User: How does a small helical binder grip a site made of short strands and loops, where hydrophobic side chains lie among exposed backbone groups and an acidic residue? The target is a DUF4352 domain-containing protein from Mycobacterium, possibly just one domain of it.

Target: MYGVAPAADGDGDVTATHPVRPAGPPVVRVGQLAIDGDLIFLVTSVDRSKIAGDPVNSCTQATAQGVFLTAHLRMTNTGTQRRVIFAVDQKLKVNDTVYRVDGAAALRTRATELVVVPGACVSAVWSFDVPADTPLRGALELHESSTSPGVDVTFPPPN

Starting minibinder: MKTPNQLLIDAAHDYLEYVERTRERFAARGPLTPEVEAQIDDLNRQAQERYRARRDEIRRAAA

Co-folded model of the target and the binder:
Amino acid sequence: MYGVAPAADGDGDVTATHPVRPAGPPVVRVGQLAIDGDLIFLVTSVDRSKIAGDPVNSCTQATAQGVFLTAHLRMTNTGTQRRVIFAVDQKLKVNDTVYRVDGAAALRTRATELVVVPGACVSAVWSFDVPADTPLRGALELHESSTSPGVDVTFPPPN
Amino acid sequence: MKTPNQLLIDAAHDYLEYVERTRERFAARGPLTPEVEAQIDDLNRQAQERYRARRDEIRRAAA
Repeated sequence: MYGVAPAADGDGDVTATHPVRPAGPPVVRVGQLAIDGDLIFLVTSVDRSKIAGDPVNSCTQATAQGVFLTAHLRMTNTGTQRRVIFAVDQKLKVNDTVYRVDGAAALRTRATELVVVPGACVSAVWSFDVPADTPLRGALELHESSTSPGVDVTFPPPN
Repeated sequence: MKTPNQLLIDAAHDYLEYVERTRERFAARGPLTPEVEAQIDDLNRQAQERYRARRDEIRRAAA
């Protein structure tokens, strides 16, 4: 079965290195709505920085060992129940390597757990500590829960 | 012909746009008193129910 290969249609993921496999999570680009279960995600940007959090307040900042790729997004809960969205469920995929949200950054920016009541829209900022030479190119795999299928959001947006 | 995923994205976009437009419409008419906020909340709850119904229809048709 052929896997997802979205880059040819100009959707922002230009890499052709995905293995052939059963259909994976749906794939969208930064700036497009991404749906997993009852959550609607909107990734507005992914940036690159050595510091996560407040750059002048060491109590609310973290410094990457390599470099942070930091996702900025909004989440809307369309279900009927309160959800807690955990940083530990979110993944970043770059060059066939999977990274999880950096724990120190999440703690210092109060992003380890985000409560989203029904109908609410909440902002999230999640940072991934990756090798310093890592390009600003990959996919976020976002999850409403540890057991949900997830949804992939590719970056950077198309040229 | 739209894919099921594109239909889901369109439905989600319509719901979120409705929520934004609803608040804008009431804000243009006057202050957002607690009574007006309650009315907006009720309309948005109804819109969310319509979105979930549409999502479930799309998924069922694609199964």

Reply: It has to cover the hydrophobic patch while giving the polar groups partners to replace the water they lose. All structures and binding effects here are computed, not measured.

In the starting model, the binder's first helix sets A12 and L16 against a patch formed by target L33, I35, I40 and T76. Its second helix lines the target's loops with Q48, Y51, R52 and R55.

User: Binder L16 packs against target L33, I40 and T76. What does L16I do?

Reply: It is predicted to weaken binding greatly. Isoleucine keeps only the contact with T76. It branches closer to the backbone than leucine, so its shape probably cannot fill the same space.

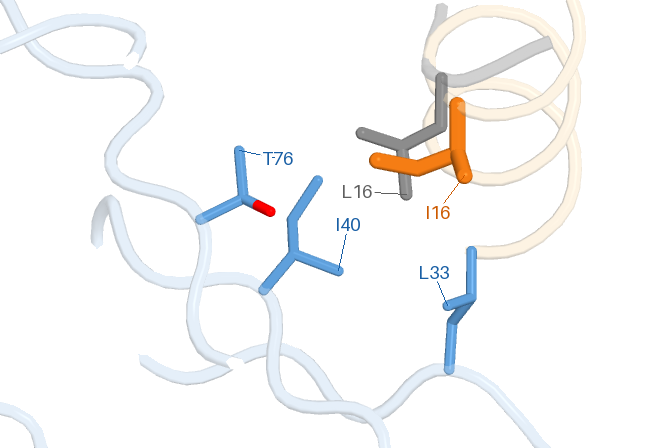
L16I near target L33, I40 and T76, with the old side chain gray, the new one orange and target residues blue. Dashes in these pictures mark polar contacts in a single prediction; only those that persist from model to model count as bonds in the text.

User: What about Y15F with L16A? Binder Y15 rests on target T78, and L16 on the hydrophobic patch.

Reply: Predicted affinity falls sharply, and no reliable pose emerges. Alanine likely leaves a gap over the patch, though the lost tyrosine hydroxyl could also matter.

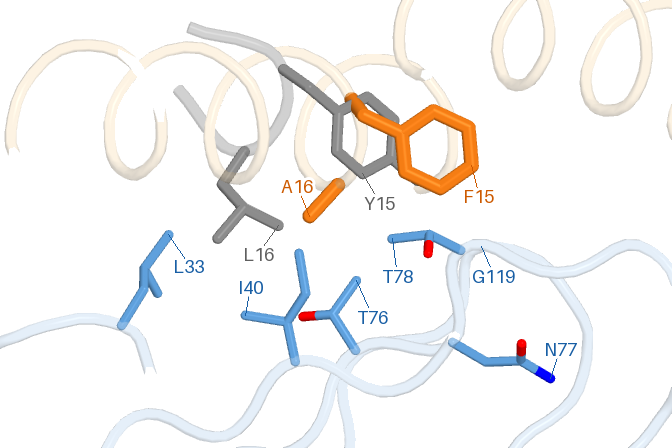
Y15F and L16A near target L33, I40, T76 and T78.

User: Another mutant combines A12P, Y51E and R52E. Binder A12 touches target I35 and I40, Y51 touches T78, and R52 hydrogen-bonds to the T78 backbone.

Reply: The predicted effect is strongly negative, with no dependable pose. Proline disrupts helices, and the glutamates bring negative charge toward target D38. Either could be responsible.

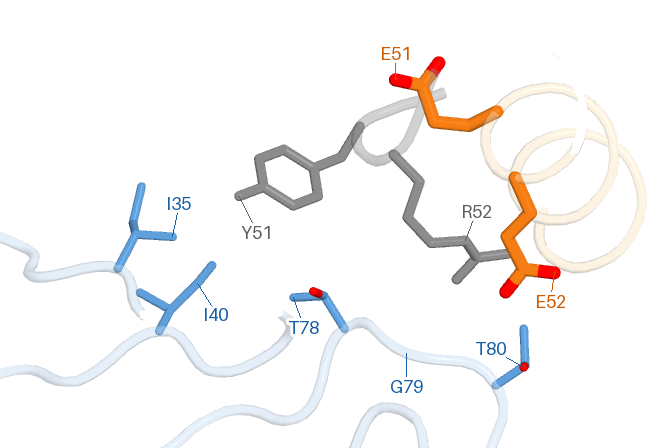
Y51E and R52E laid onto the parent's pose, near target T78, G79 and T80.

User: And R52Q alone, at the arginine that bonds to the backbone of target T78?

Reply: Predicted affinity drops steeply. Glutamine still makes that bond, while binder Q48 trades the backbone of target N77 for those of T78 and G79. The bond alone is evidently insufficient; arginine's reach or charge may count.

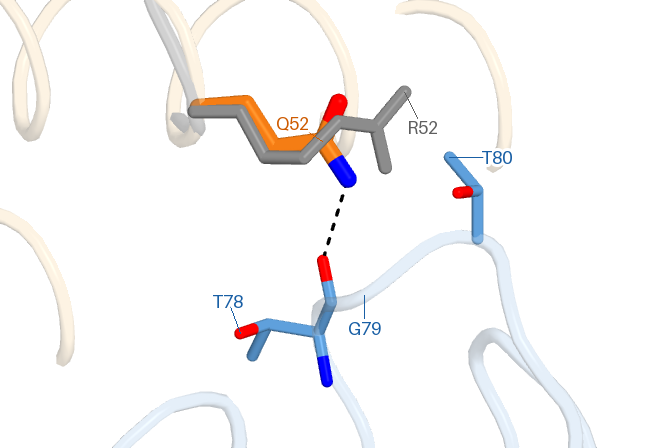
R52Q near target T78, G79 and T80, with the old binder laid onto the new pose.

User: How about N5W with A12F? Binder N5 grazes target P26 and V28, and A12 sits against I35 and I40.

Reply: The pair is predicted to weaken binding severely, leaving the pose uncertain. A phenyl ring may not fit where a methyl group already meets the target, but the tryptophan could share the blame.

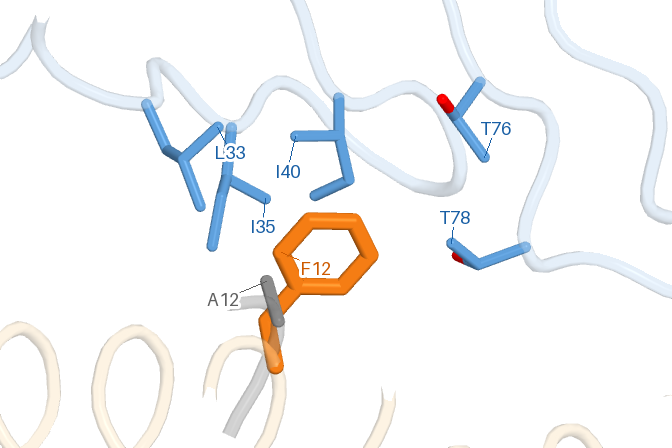
A12F near target L33, I35 and I40.

User: Consider L16Y, Q48N and R59L. Binder L16 covers the patch, Q48 bonds to the target's N77 backbone and touches T78, and R59 brushes I35 and G37.

Reply: The predicted effect is very negative, and no convincing complex forms. Tyrosine may crowd the patch and asparagine may fall short of the loop, but their effects cannot be separated from R59L.

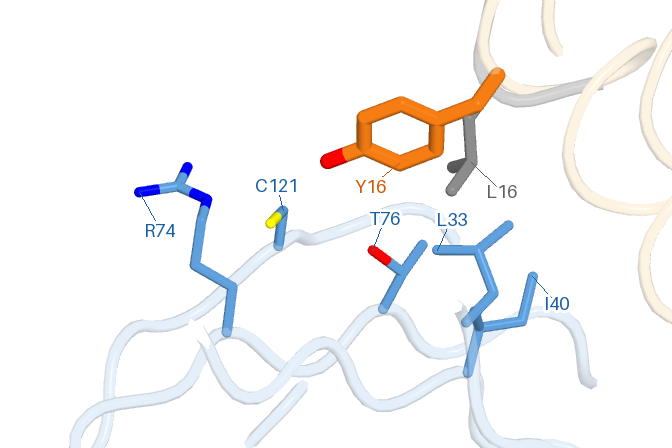
L16Y laid onto the parent's pose, near target L33, I40 and T76.

User: What does L16W do by itself, where leucine meets target L33, I40 and T76?

Reply: Predicted affinity falls a long way, with no trustworthy pose. Given the isoleucine result, this spot seems to need leucine's shape as well as its hydrophobicity.

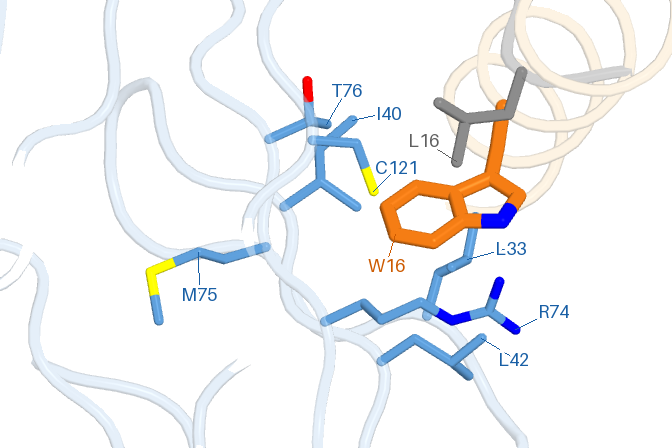
L16W near target L33, I40, T76 and C121.

User: Take H13F, Y15L and Q48E. Binder H13 skims target L33, Y15 leans on T78, and Q48 bonds to the N77 backbone.

Reply: Together they are predicted to weaken binding greatly, and the pose is unresolved. Glutamate cannot donate a hydrogen bond to a backbone carbonyl as glutamine can, which is one possible cause among the three mutations.

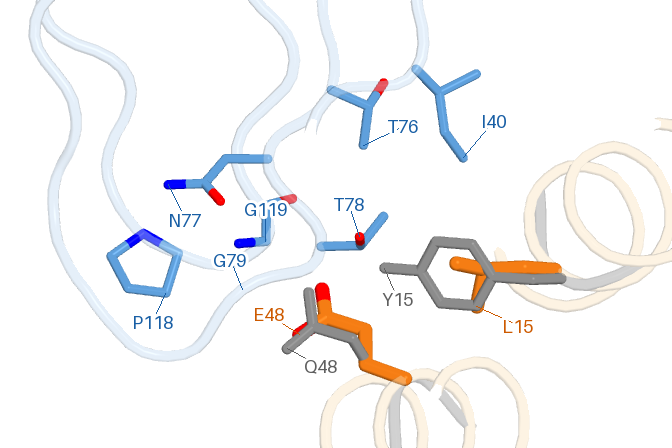
Q48E and Y15L laid onto the parent's pose, near target N77, T78 and G79.

User: And N5V, where the binder's asparagine only grazes target P26 and V28?

Reply: The predicted effect is strongly negative, without a reliable pose. Such faint contacts do not explain it. Valine's lack of a polar group or its poor fit in a helix might contribute.

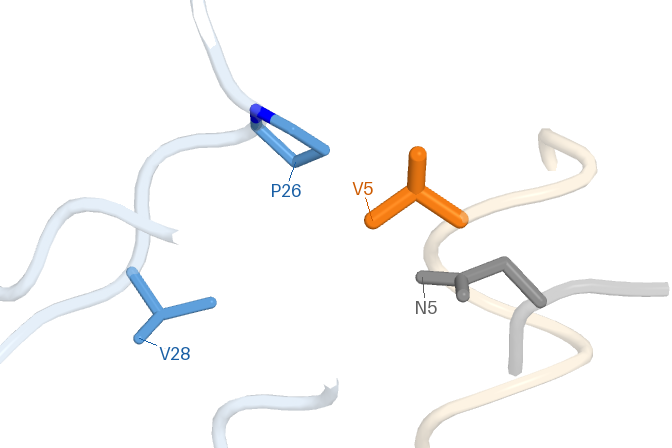
N5V near target P26 and V28.

User: What of I9V with R52T? Binder I9 lightly touches target V28, L33 and I35, and R52 bonds to the T78 backbone.

Reply: Predicted affinity plunges, and the binder has no settled placement. Losing the arginine is a plausible cause, given R52Q, although I9V is not tested alone.

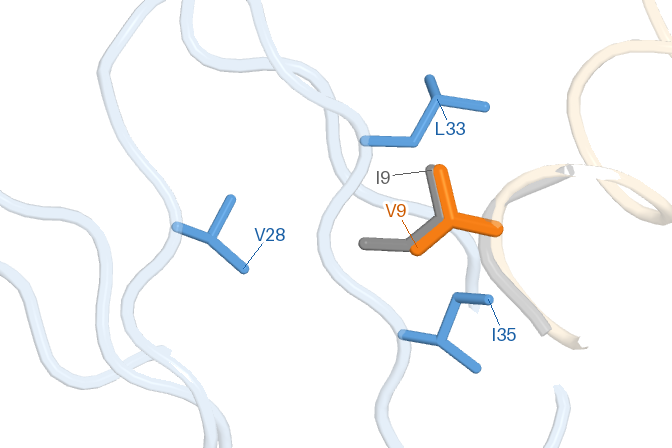
I9V near target V28, L33 and I35.

User: Now L8I with I9Q. Binder L8 just reaches target I35, and I9 brushes V28, L33 and I35.

Reply: This pair is predicted to strengthen binding, and the mutant becomes the parent sequence. I8 still only grazes I35, while Q9 gains a hydrogen bond to the backbone of target L33. An amide satisfying an exposed backbone group is a plausible reason, though neither mutation is isolated.

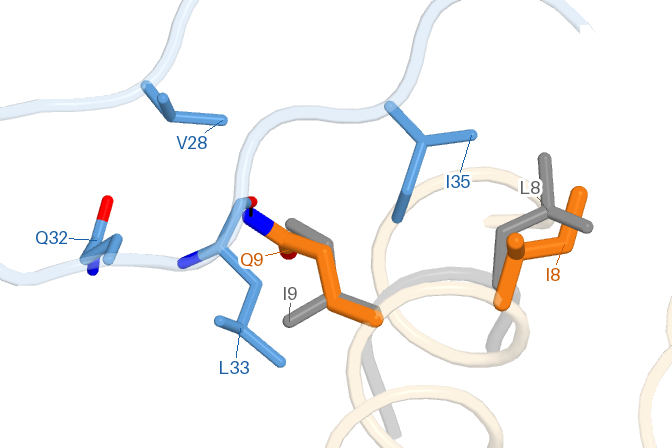
I9Q and L8I near target V28, Q32, L33 and I35.

User: In this parent sequence, R52 still bonds to the backbone of target T78. What does R52Q do here?

Reply: Again the predicted effect is strongly negative. Q52 keeps the bond, and binder Q48 makes the same switch from target N77 to T78 and G79. The repeat supports a role for arginine's length or its charge near target D38.

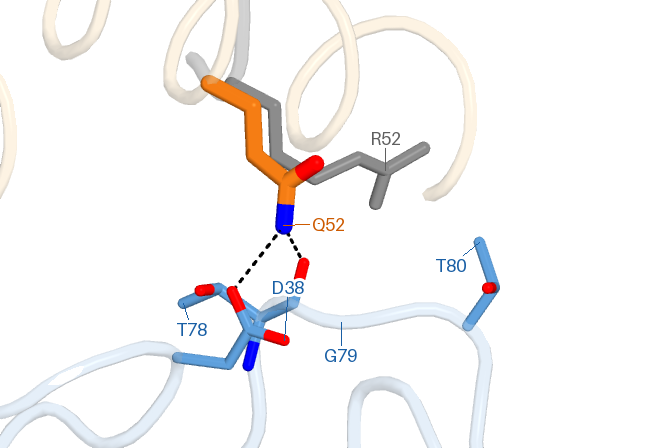
R52Q near target D38, T78, G79 and T80.

User: What about A12V, Q48L and Y51I? Binder A12 meets target I35 and I40, Q48 bonds to the N77 backbone, and Y51 lies against T78.

Reply: Predicted affinity falls heavily, with no credible pose. Valine may crowd the patch, leucine gives up a hydrogen bond, and isoleucine removes a broad ring. Their shares are unknown.

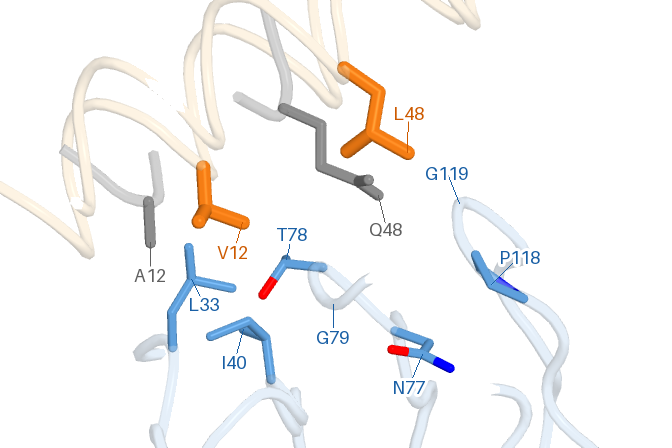
Q48L and A12V near target L33, I40, N77 and T78.

User: Another mutant has T3A, R52S and R59Y. Binder T3, in a loop, has no lasting target contact, R52 bonds to the T78 backbone, and R59 skims I35 and G37.

Reply: It is predicted to weaken binding sharply, and no clear pose results. That fits a need for arginine at position 52, without clearing the other two mutations.

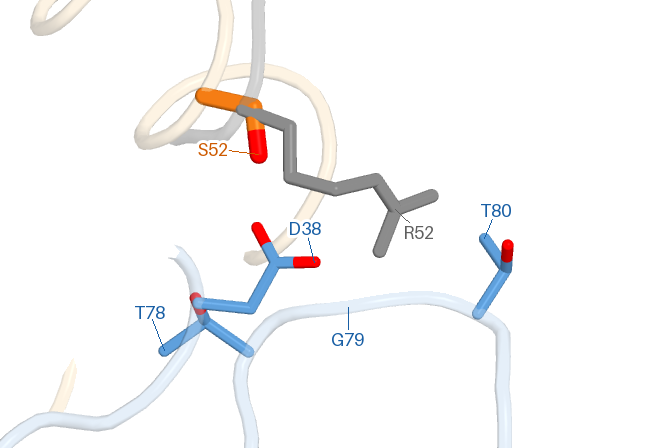
R52S near target D38, T78, G79 and T80.

User: Binder R55 bonds to the backbone of target G37 and forms a salt bridge with D38. What happens with R55I?

Reply: Predicted affinity drops steeply. I55 makes no lasting contact. Binder R52 takes over the salt bridge to D38, and Q48 shifts from target N77 to the T78 and G79 backbones. This apparently cannot replace an arginine that engages both the charge and the backbone of one loop.

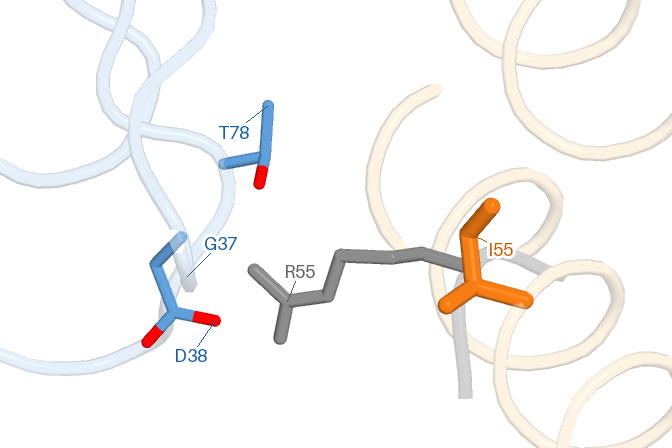
R55I near target G37, D38 and T78.

User: And A12V, L16W and R52Q together? Binder A12 and L16 cover the patch, and R52 bonds to the target's T78 backbone.

Reply: The predicted effect is very negative, with the pose undetermined. L16W and R52Q are each unfavorable alone, so this says little about A12V.

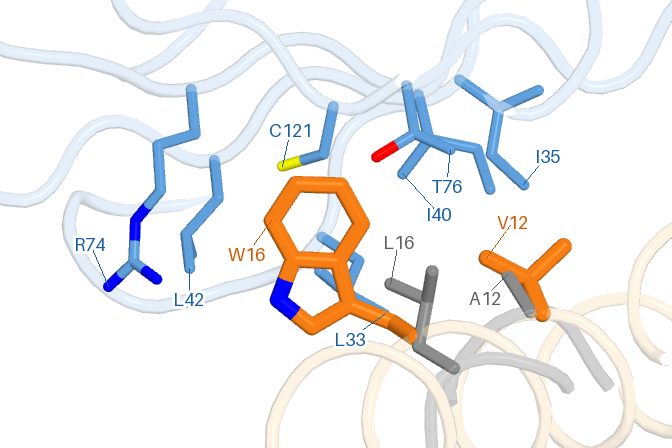
L16W and A12V near target L33, I35, I40 and T76.

User: Consider N5Q, I8V and H13R. Binder N5, I8 and H13 lightly touch target P26, I35 and L33, respectively.

Reply: Predicted affinity rises, making this the new parent sequence. Q5 bonds to the backbone of target V27, V8 packs against I35, and R13 still only skims L33. Binder Y51 also gains contact with target I40. Glutamine's extra length may bring its amide within reach of the strand, but the credit belongs to the set.

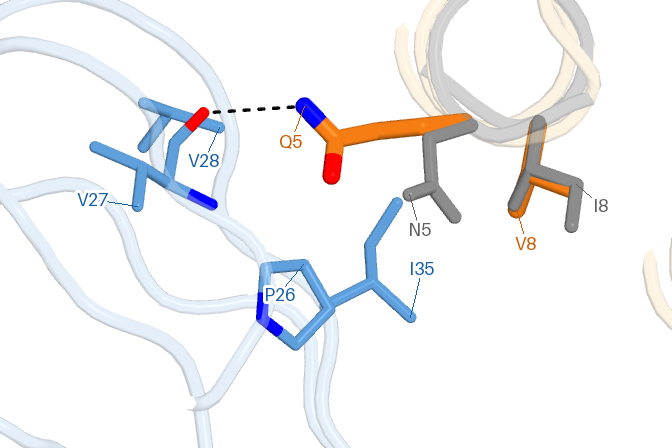
N5Q and I8V near target P26, V27, V28 and I35.

User: Binder Q48 bonds to the backbone of target N77 and packs against T78. What does Q48R do?

Reply: It is predicted to strengthen binding and is carried into the parent sequence. R48 gives up the N77 bond but lies across target T78, P118 and G119, while binder Y51 loses its contact with I40. The longer side chain probably gains by covering more surface.

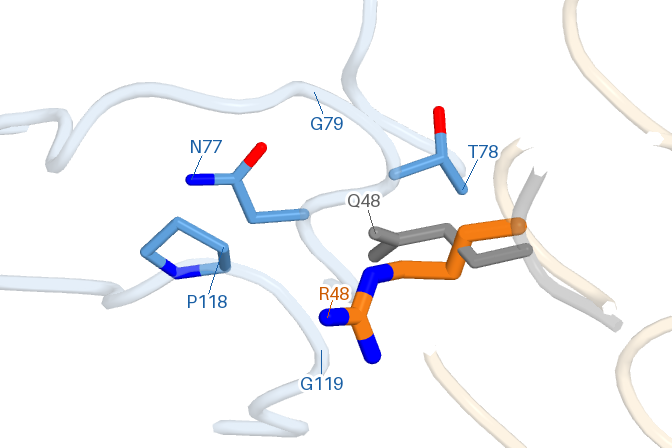
Q48R near target N77, T78, P118 and G119.

User: And R48L, where that arginine spans target T78, P118 and G119?

Reply: The predicted effect is negative, so R48 stays. Leucine touches only T78. Binder R52 gains packing on T78, but Y15 loses it, and the bonds from Q5 to target V27 and from R55 to G37 disappear. Leucine seems too short to span the site, and the binder may shift as a result.

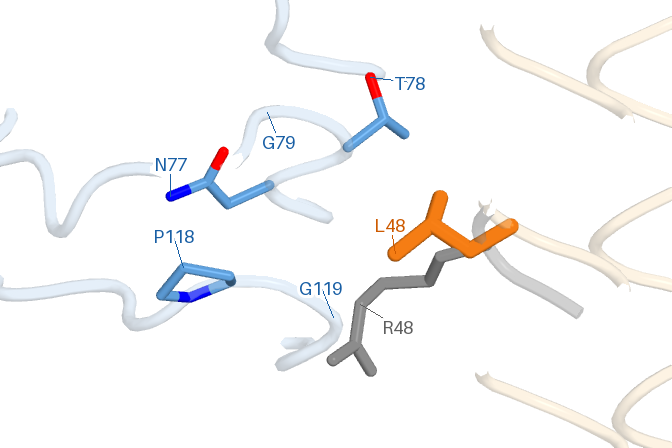
R48L near target T78, P118 and G119.

User: Which design comes out best overall?

Reply: The one carrying N5Q, L8V, I9Q, H13R and Q48R. Its interface is modelled with confidence, and its predicted affinity is far above that of the start.

Final sequence: MKTPQQLVQDAARDYLEYVERTRERFAARGPLTPEVEAQIDDLNRQARERYRARRDEIRRAAA

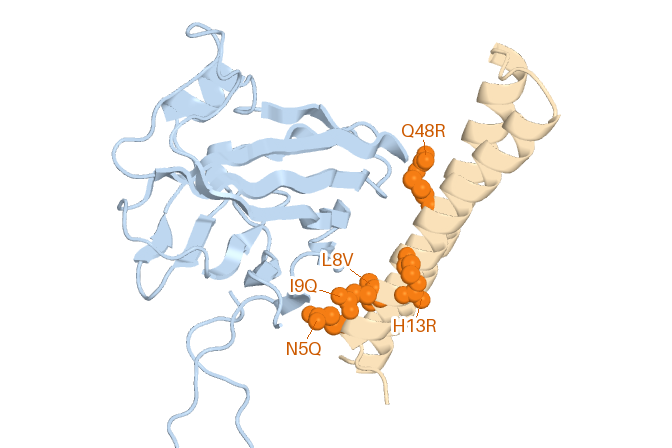
The final complex, with the target pale blue, the binder pale orange and side chains that differ from the start as orange spheres.

User: So what does this target want from a binder?

Reply: On the binder's first helix, the predictions favor leucine at 16 against target L33, I40 and T76, with small hydrophobic residues, V8 and A12, over I35. Beside them, glutamines at 5 and 9 bond to the target's V27 and L33 backbones. The support for positions 5, 8, 9 and 12 comes largely from combined mutations.

On the second helix they favor arginines: R48 across target T78, P118 and G119, R52 at the T78 backbone, and R55 at G37 and D38. Binder Y15 and Y51 both rest on T78, though neither is tested alone.

They argue against isoleucine or tryptophan at 16, valine at 5, and shorter, uncharged replacements for those arginines. More tentatively, they disfavor bulk or proline at 12 and acidic residues facing the target's loops.